# Mutating a minibinder against an AraC/XylS-type helix-turn-helix protein

The target was an HTH AraC/XylS-type domain-containing protein from Actinomycetota, and the binder was an 84-residue minibinder.

Target sequence: MRPTTNERREDLLREALEIMHAEHGTPLELDDIARRIATSRRHLQRVFRELHGEPFRTALTHIRLDRAAELLAEPSPVKIREVARRVGYQEPAQFAKAFRRRHGLVPSEYRERATASVSA

Starting binder sequence: QDLVRFRARLIKGSADDSLKEVEVEVPAEDFKKNGTRPATITTDSGETLRATYLYRPDRKTIYLFFYPPGSDKPAFGKYEVEEQ

In silico complex, binder last:
Amino acid sequence: MRPTTNERREDLLREALEIMHAEHGTPLELDDIARRIATSRRHLQRVFRELHGEPFRTALTHIRLDRAAELLAEPSPVKIREVARRVGYQEPAQFAKAFRRRHGLVPSEYRERATASVSA
Amino acid sequence: QDLVRFRARLIKGSADDSLKEVEVEVPAEDFKKNGTRPATITTDSGETLRATYLYRPDRKTIYLFFYPPGSDKPAFGKYEVEEQ
């Protein structure tokens, strides 16, 4: 019993996304993922472009920044710098710029709005 | 904000029994778009979880990726969308 070509490509995307969601806080590279799931870099790049619709690096950035938003919305005293580190940013300023680009607010403002909404 | 809600049933994946059937909620602007999108799932016990969904071209299935409550390991599942 063999998966169809489409099933194989979907399995590759799923396996890559599992790794990315589990390890987004680390210096994760497409080459390493491709090797771990037994495919080539070129084939995995094509899977992201054609099935996911975004390049790998963009997809990773979105996973990181969306996870950061979740952490900021939690009732927690975790510092913004620590949130940035947990989602894989070494420089808080770079995190803040990327976060604002993705979510429209800097991290501190996002936290304020998220915690105010929860109190309702 | 306009939302699309639908039920989905697990057909393959590592999700546990409490996640066999879920209600999925996505912003209408994100529905059926390429790439992963944020979603909210609600279990049969009423617990809500943030998730990432990936729409598949056949329009009858999706992938869901999420962190189960109290877990630092993500779970995933291929789900069949239930039609009314």

The site was mostly helical. Binder strands 4 to 6 lay against the target's Glu10, Leu13, Arg14, Leu17, Glu18 and His21, while a binder loop reached target His52 and Gly53. All structures and binding changes described here were computed, and none was observed in an experiment. Each step mutated the parent sequence, meaning the best design up to that point.

## The strand face and the loop at target His52

In step 1, the binder was modified by mutating Phe65 to Tyr, and its predicted affinity held steady. On strand 5, Phe65 had rested against target Leu17, Glu18 and His21. Tyr kept these contacts and added Arg14, but the pose shifted and binder Phe76 lost Arg14, perhaps an even trade. The parent sequence kept Phe.

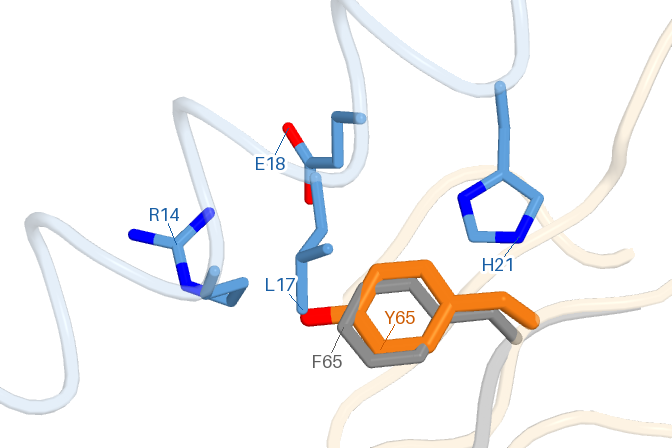
Phe65 to Tyr, with the old side chain in gray, the new one in orange, and target Arg14, Leu17, Glu18 and His21 in blue. The close-ups each come from a single predicted structure, whose polar contacts are dashed; some don't hold up in repeat predictions, and the text doesn't count them.

With Phe76 to Arg in step 2, predicted affinity fell. On strand 6, Phe76 had covered target Arg14 and Glu18, whereas the variant could not be placed reliably. A positive charge beside Arg14 may have been unfavorable, and the mutation was dropped.

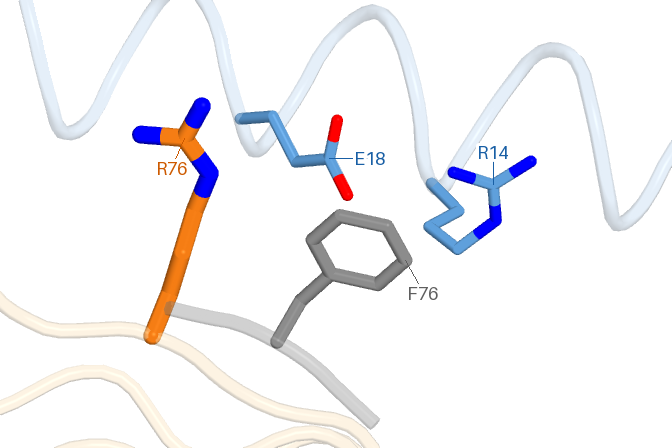
Phe76 to Arg, beside target Arg14 and Glu18.

Step 3, Thr36 to Gln, was binding-neutral in the model. In the loop, Thr36 had leaned on target His52 and made a backbone hydrogen bond with it. Gln hydrogen-bonded to His52, touched Ile63 and made a backbone hydrogen bond with Arg102. Binder Gly35 lost its backbone bond to His52, possibly cancelling those gains, and Thr stayed.

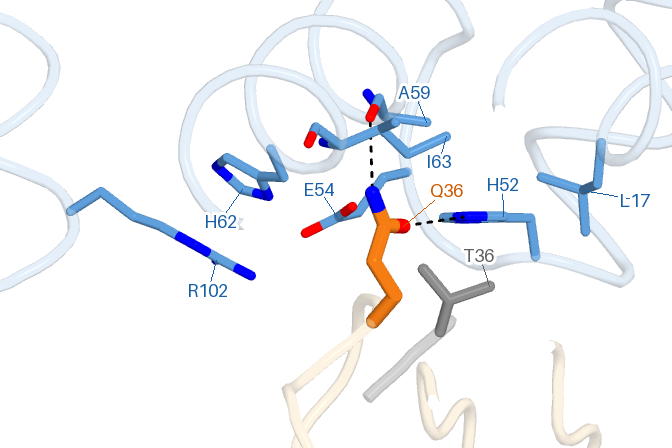
Thr36 to Gln, among target residues including His52, Ile63 and Arg102.

For predicted binding, Arg56 to Ser in step 4 was inconsequential. Arg56, on strand 4, had lain against target Glu10 in a salt bridge, while Ser hardly reached it. The salt bridge apparently contributed little net benefit. The parent sequence was unchanged.

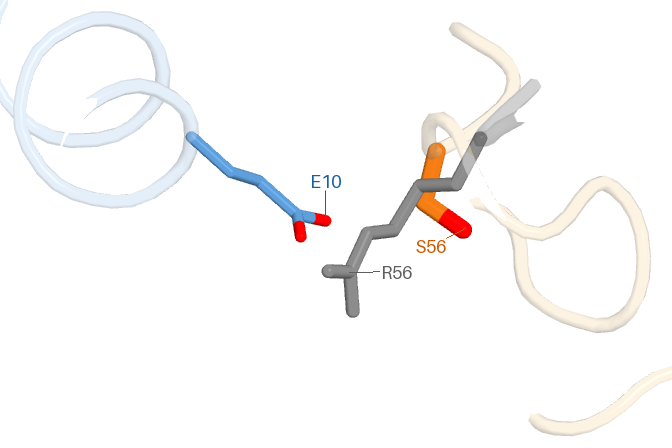
Arg56 to Ser, beside target Glu10.

In step 5, our model estimated that Phe76 to Leu did not change binding. Leu contacted target Leu13 and Arg14 instead of Arg14 and Glu18. Binder Tyr63 took over from Arg56 in packing against target Glu10, and binder Pro74 left target His21. The rearranged contacts seemed about equivalent, and Phe was retained.

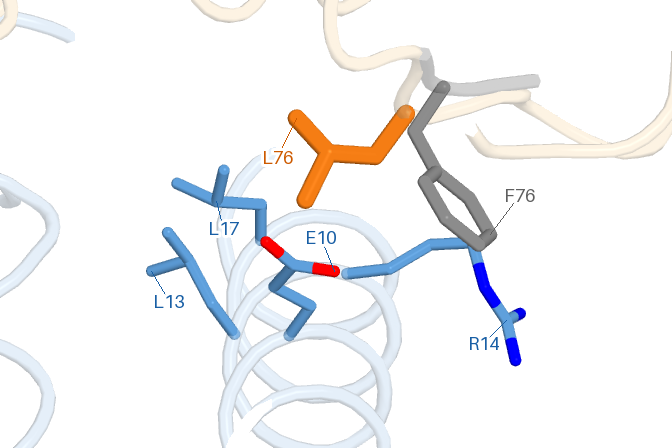
Phe76 to Leu, with the old binder overlaid on the new pose, near target Glu10, Leu13, Arg14 and Leu17.

Step 6 set Arg56 to Tyr plus Phe65 to His against the parent sequence: the variant was predicted to bind more weakly. No dependable pose emerged, and the pair was discarded. It removed the charge facing target Glu10 and put a smaller, more polar ring where Phe had covered Leu17, but neither mutation could be blamed alone.

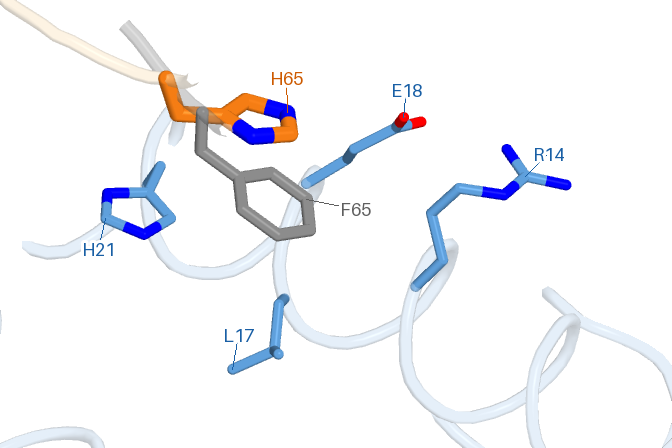
Phe65 to His, beside target Arg14, Leu17, Glu18 and His21.

Step 7 modified the binder through Tyr63 to Asp and Phe65 to Trp, and its predicted affinity fell. These strand 5 rings had spanned target Arg14, Leu17, Glu18 and His21, and the variant's placement was uncertain. Lost packing against Arg14 or excess bulk at position 65 could have been responsible. Neither mutation was kept.

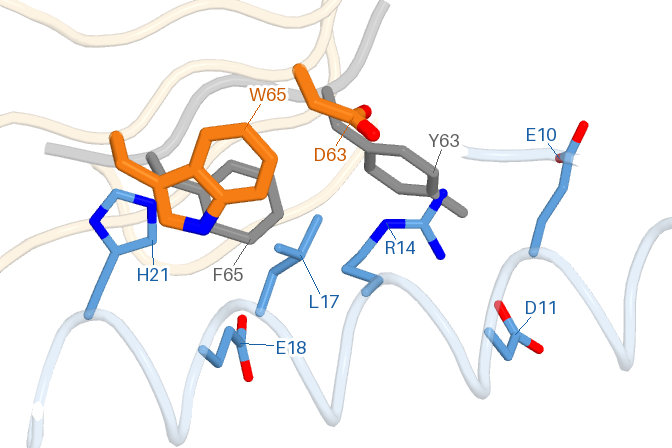
Tyr63 to Asp and Phe65 to Trp, facing target residues including Arg14, Leu17, Glu18 and His21.

With Phe76 to Trp in step 8, predicted affinity rose. Trp preserved the packing against target Arg14 and Glu18 and added a hydrogen bond to Glu18. Its indole offers both a broad face and an NH donor, which plausibly suited this pair. Binder Arg50 also gained a hydrogen bond to target Tyr110. Trp76 entered the parent sequence.

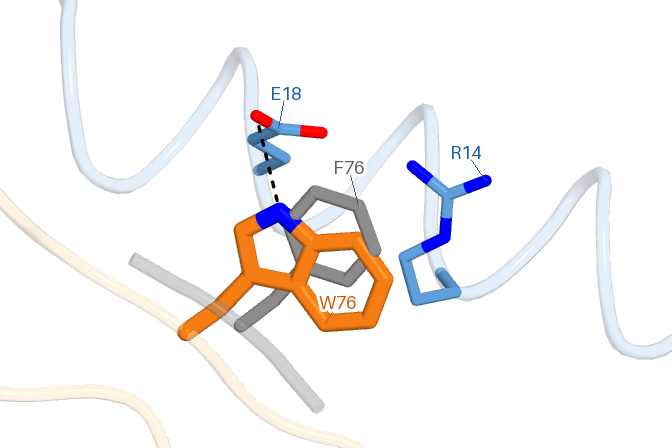
Phe76 to Trp, beside target Arg14 and Glu18.

Step 9, Leu54 to Gln with Trp76 to Phe, was a loss for predicted binding. Position 54, on strand 4, moved from target Leu13 to His52, and position 76 lost its hydrogen bond to Glu18. Binder Arg37 also approached the like-charged target Arg102. Undoing step 8 might alone have explained the decline, so the effect of Gln remained unclear. Both mutations were dropped.

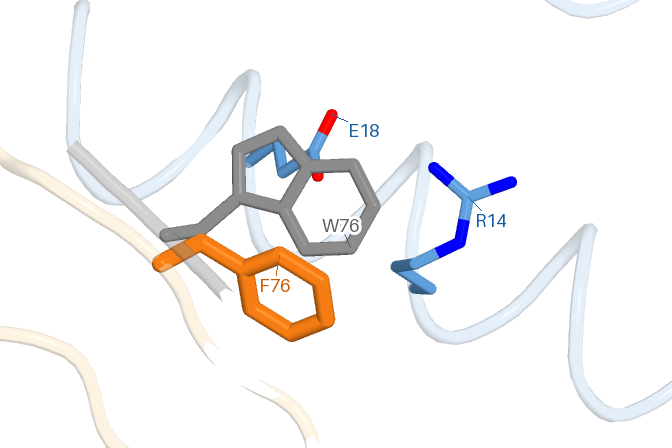
Trp76 to Phe, beside target Arg14 and Glu18.

## Around target Glu10 and Asp11

For predicted binding, Arg56 to Leu in step 10 was beneficial. Leu gave up the salt bridge and only grazed target Glu10, while binder Leu54 gained contact with target His52. The benefit may have been indirect, through better seating of strand 4. Leu56 joined Trp76 in the parent sequence.

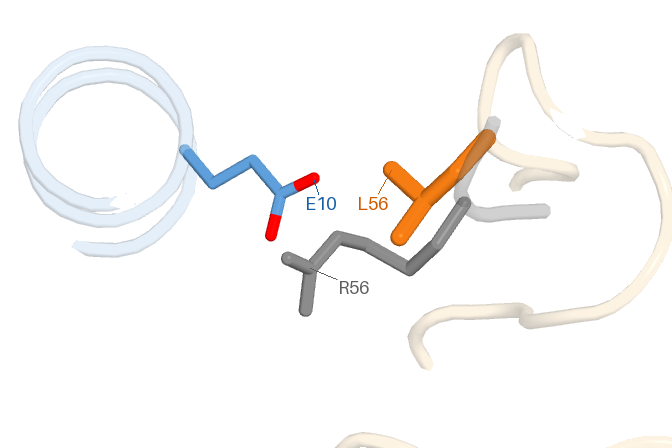
Arg56 to Leu, beside target Glu10.

In step 11, our model estimated that Lys78 to His diminished binding. In the parent sequence, Lys78 on strand 6 formed a salt bridge with target Glu10. The shorter, mostly neutral His made no lasting contact. Binder Arg59 picked up a bridge to Glu10, but binder Asn34 and Leu54 lost their packing against target Gly53 and His52, respectively. Lys stayed.

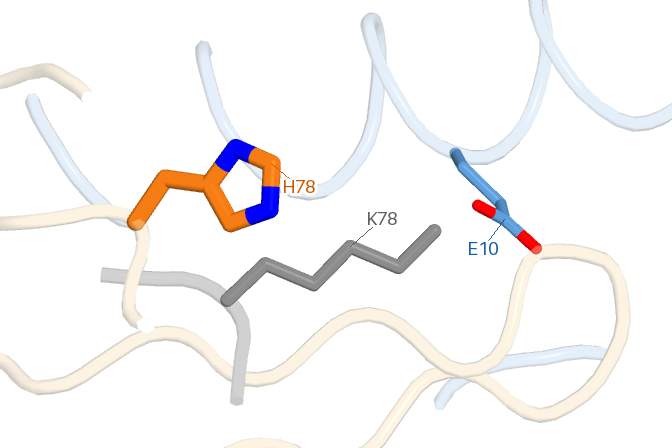
Lys78 to His, beside target Glu10.

Step 12 compared Leu56 to Ser with the parent sequence: the variant was predicted to bind far more weakly. Both side chains only brushed target Glu10. Binder Pro57 gained contact with Glu10, and binder Asn34 lost target Gly53. These small changes did not explain so large a drop, and Leu was retained.

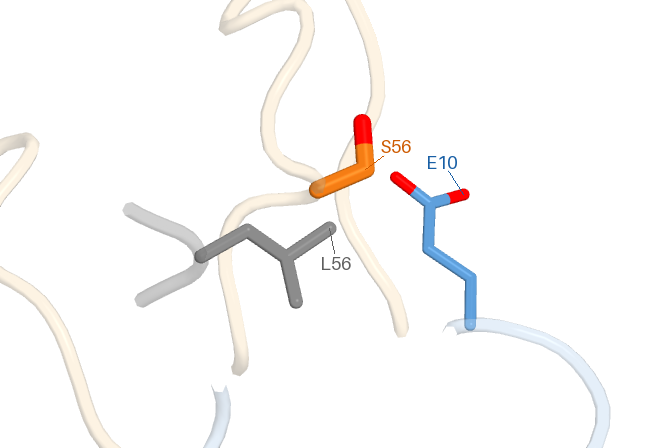
Leu56 to Ser, beside target Glu10.

In step 13, the binder was altered through Lys12 to Tyr and Lys78 to Arg, and its predicted affinity fell. On strand 1, Tyr12 scarcely reached target Asp11, with which Lys had formed a salt bridge, whereas Arg78 preserved the bridge to Glu10. Packing by binder Asn34 and Leu54 at target Gly53 and His52 was also lost. The two effects could not be separated, and neither mutation was kept.

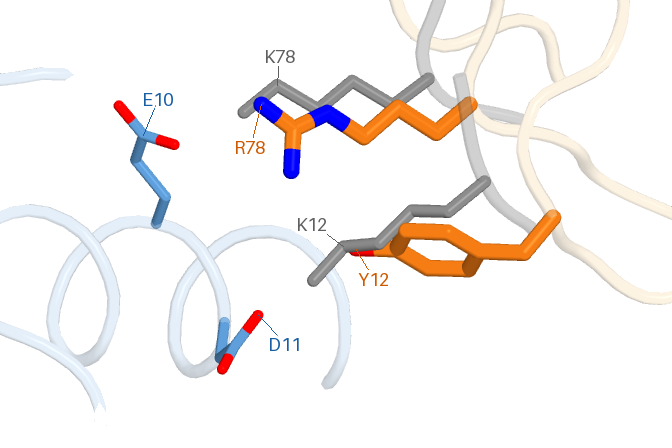
Lys12 to Tyr and Lys78 to Arg, beside target Glu10 and Asp11.

## Target Asp66 and the helix bearing Arg14

With Pro38 to Val in step 14, predicted affinity stayed about where it was. On strand 3, Pro38 had only skimmed target Asp66 and Arg102. Val settled against Asp66, and binder Thr52 gained a hydrogen bond to target His21, but these additions apparently mattered little. The parent sequence kept Pro.

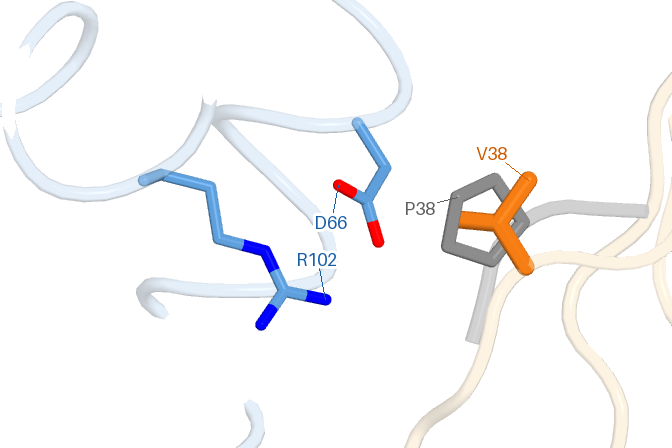
Pro38 to Val, beside target Asp66 and Arg102.

Step 15, Pro38 to Leu with Leu54 to Phe, was a gain for predicted binding. Leu38 rested against target Asp66. Phe54 kept target Leu13 and exchanged His52 for Arg14 and Leu17, while binder Thr36 gained hydrogen bonds with target His52 and Glu54. Since Val38 had reached Asp66 without benefit, the ring's wider coverage of the helix seemed the likelier cause, although no variant isolated it. Both mutations were carried forward.

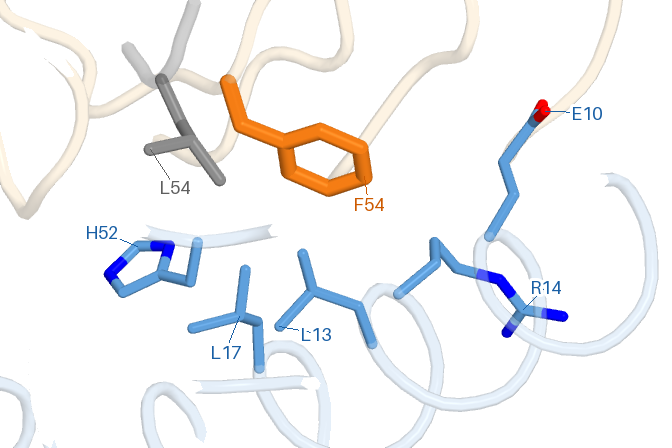
Leu54 to Phe, among target Glu10, Leu13, Arg14, Leu17 and His52.

For predicted binding, Trp76 to Met in step 16 was very harmful. Met still lay against target Arg14 and Glu18 but could not donate the hydrogen bond, and binder Phe65 lost contact with Arg14. This again suggested that the rigid indole and its NH mattered, and Trp stayed.

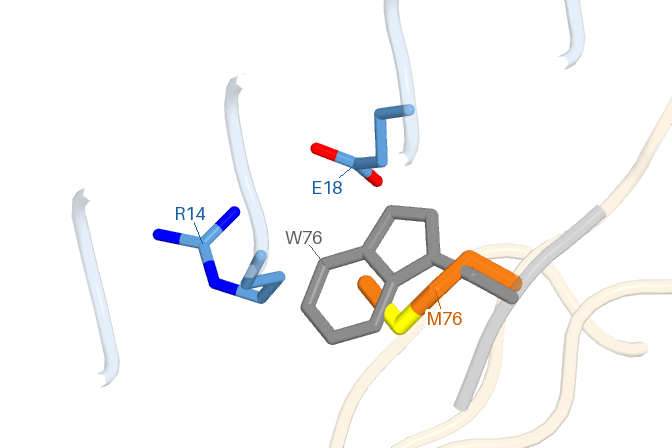
Trp76 to Met, beside target Arg14 and Glu18.

## The whole interface

The best design came from step 15 and was predicted to bind far better than the start. It carried Pro38 to Leu, Leu54 to Phe, Arg56 to Leu and Phe76 to Trp.

Final binder sequence: QDLVRFRARLIKGSADDSLKEVEVEVPAEDFKKNGTRLATITTDSGETLRATYFYLPDRKTIYLFFYPPGSDKPAWGKYEVEEQ

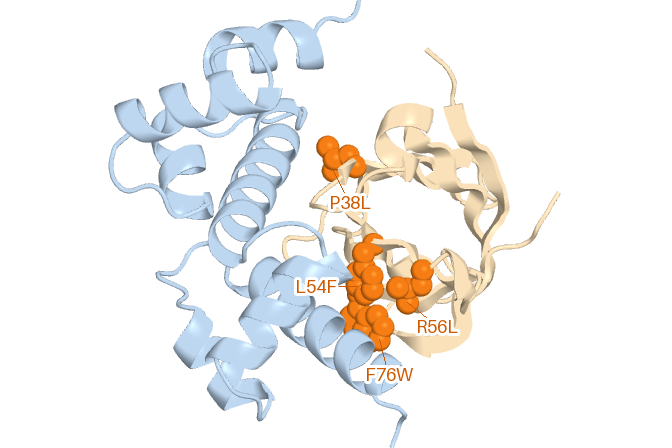
The final complex, with the target in pale blue, the binder in pale orange and the side chains that differ from the start as orange spheres.

The predictions favored an aromatic binder face over target Leu13, Arg14, Leu17, Glu18 and His21. The clearest preference was for Trp76, which combined packing with a hydrogen bond to Glu18. Alongside it lay Phe54, tested only together with Leu38, as well as Tyr63 and Phe65, where Tyr was also tolerated. Near target Glu10, the model preferred Leu at binder position 56 and a long, positively charged Lys at 78. Binder positions 36 and 38 accepted Gln and Val, respectively, without benefit.

The predictions argued against Arg or Met at binder position 76, Ser in place of Leu56, and His at 78. They also disfavored the paired mutations containing His65, Asp63 with Trp65, Gln54 or Tyr12, although individual blame there remained unresolved.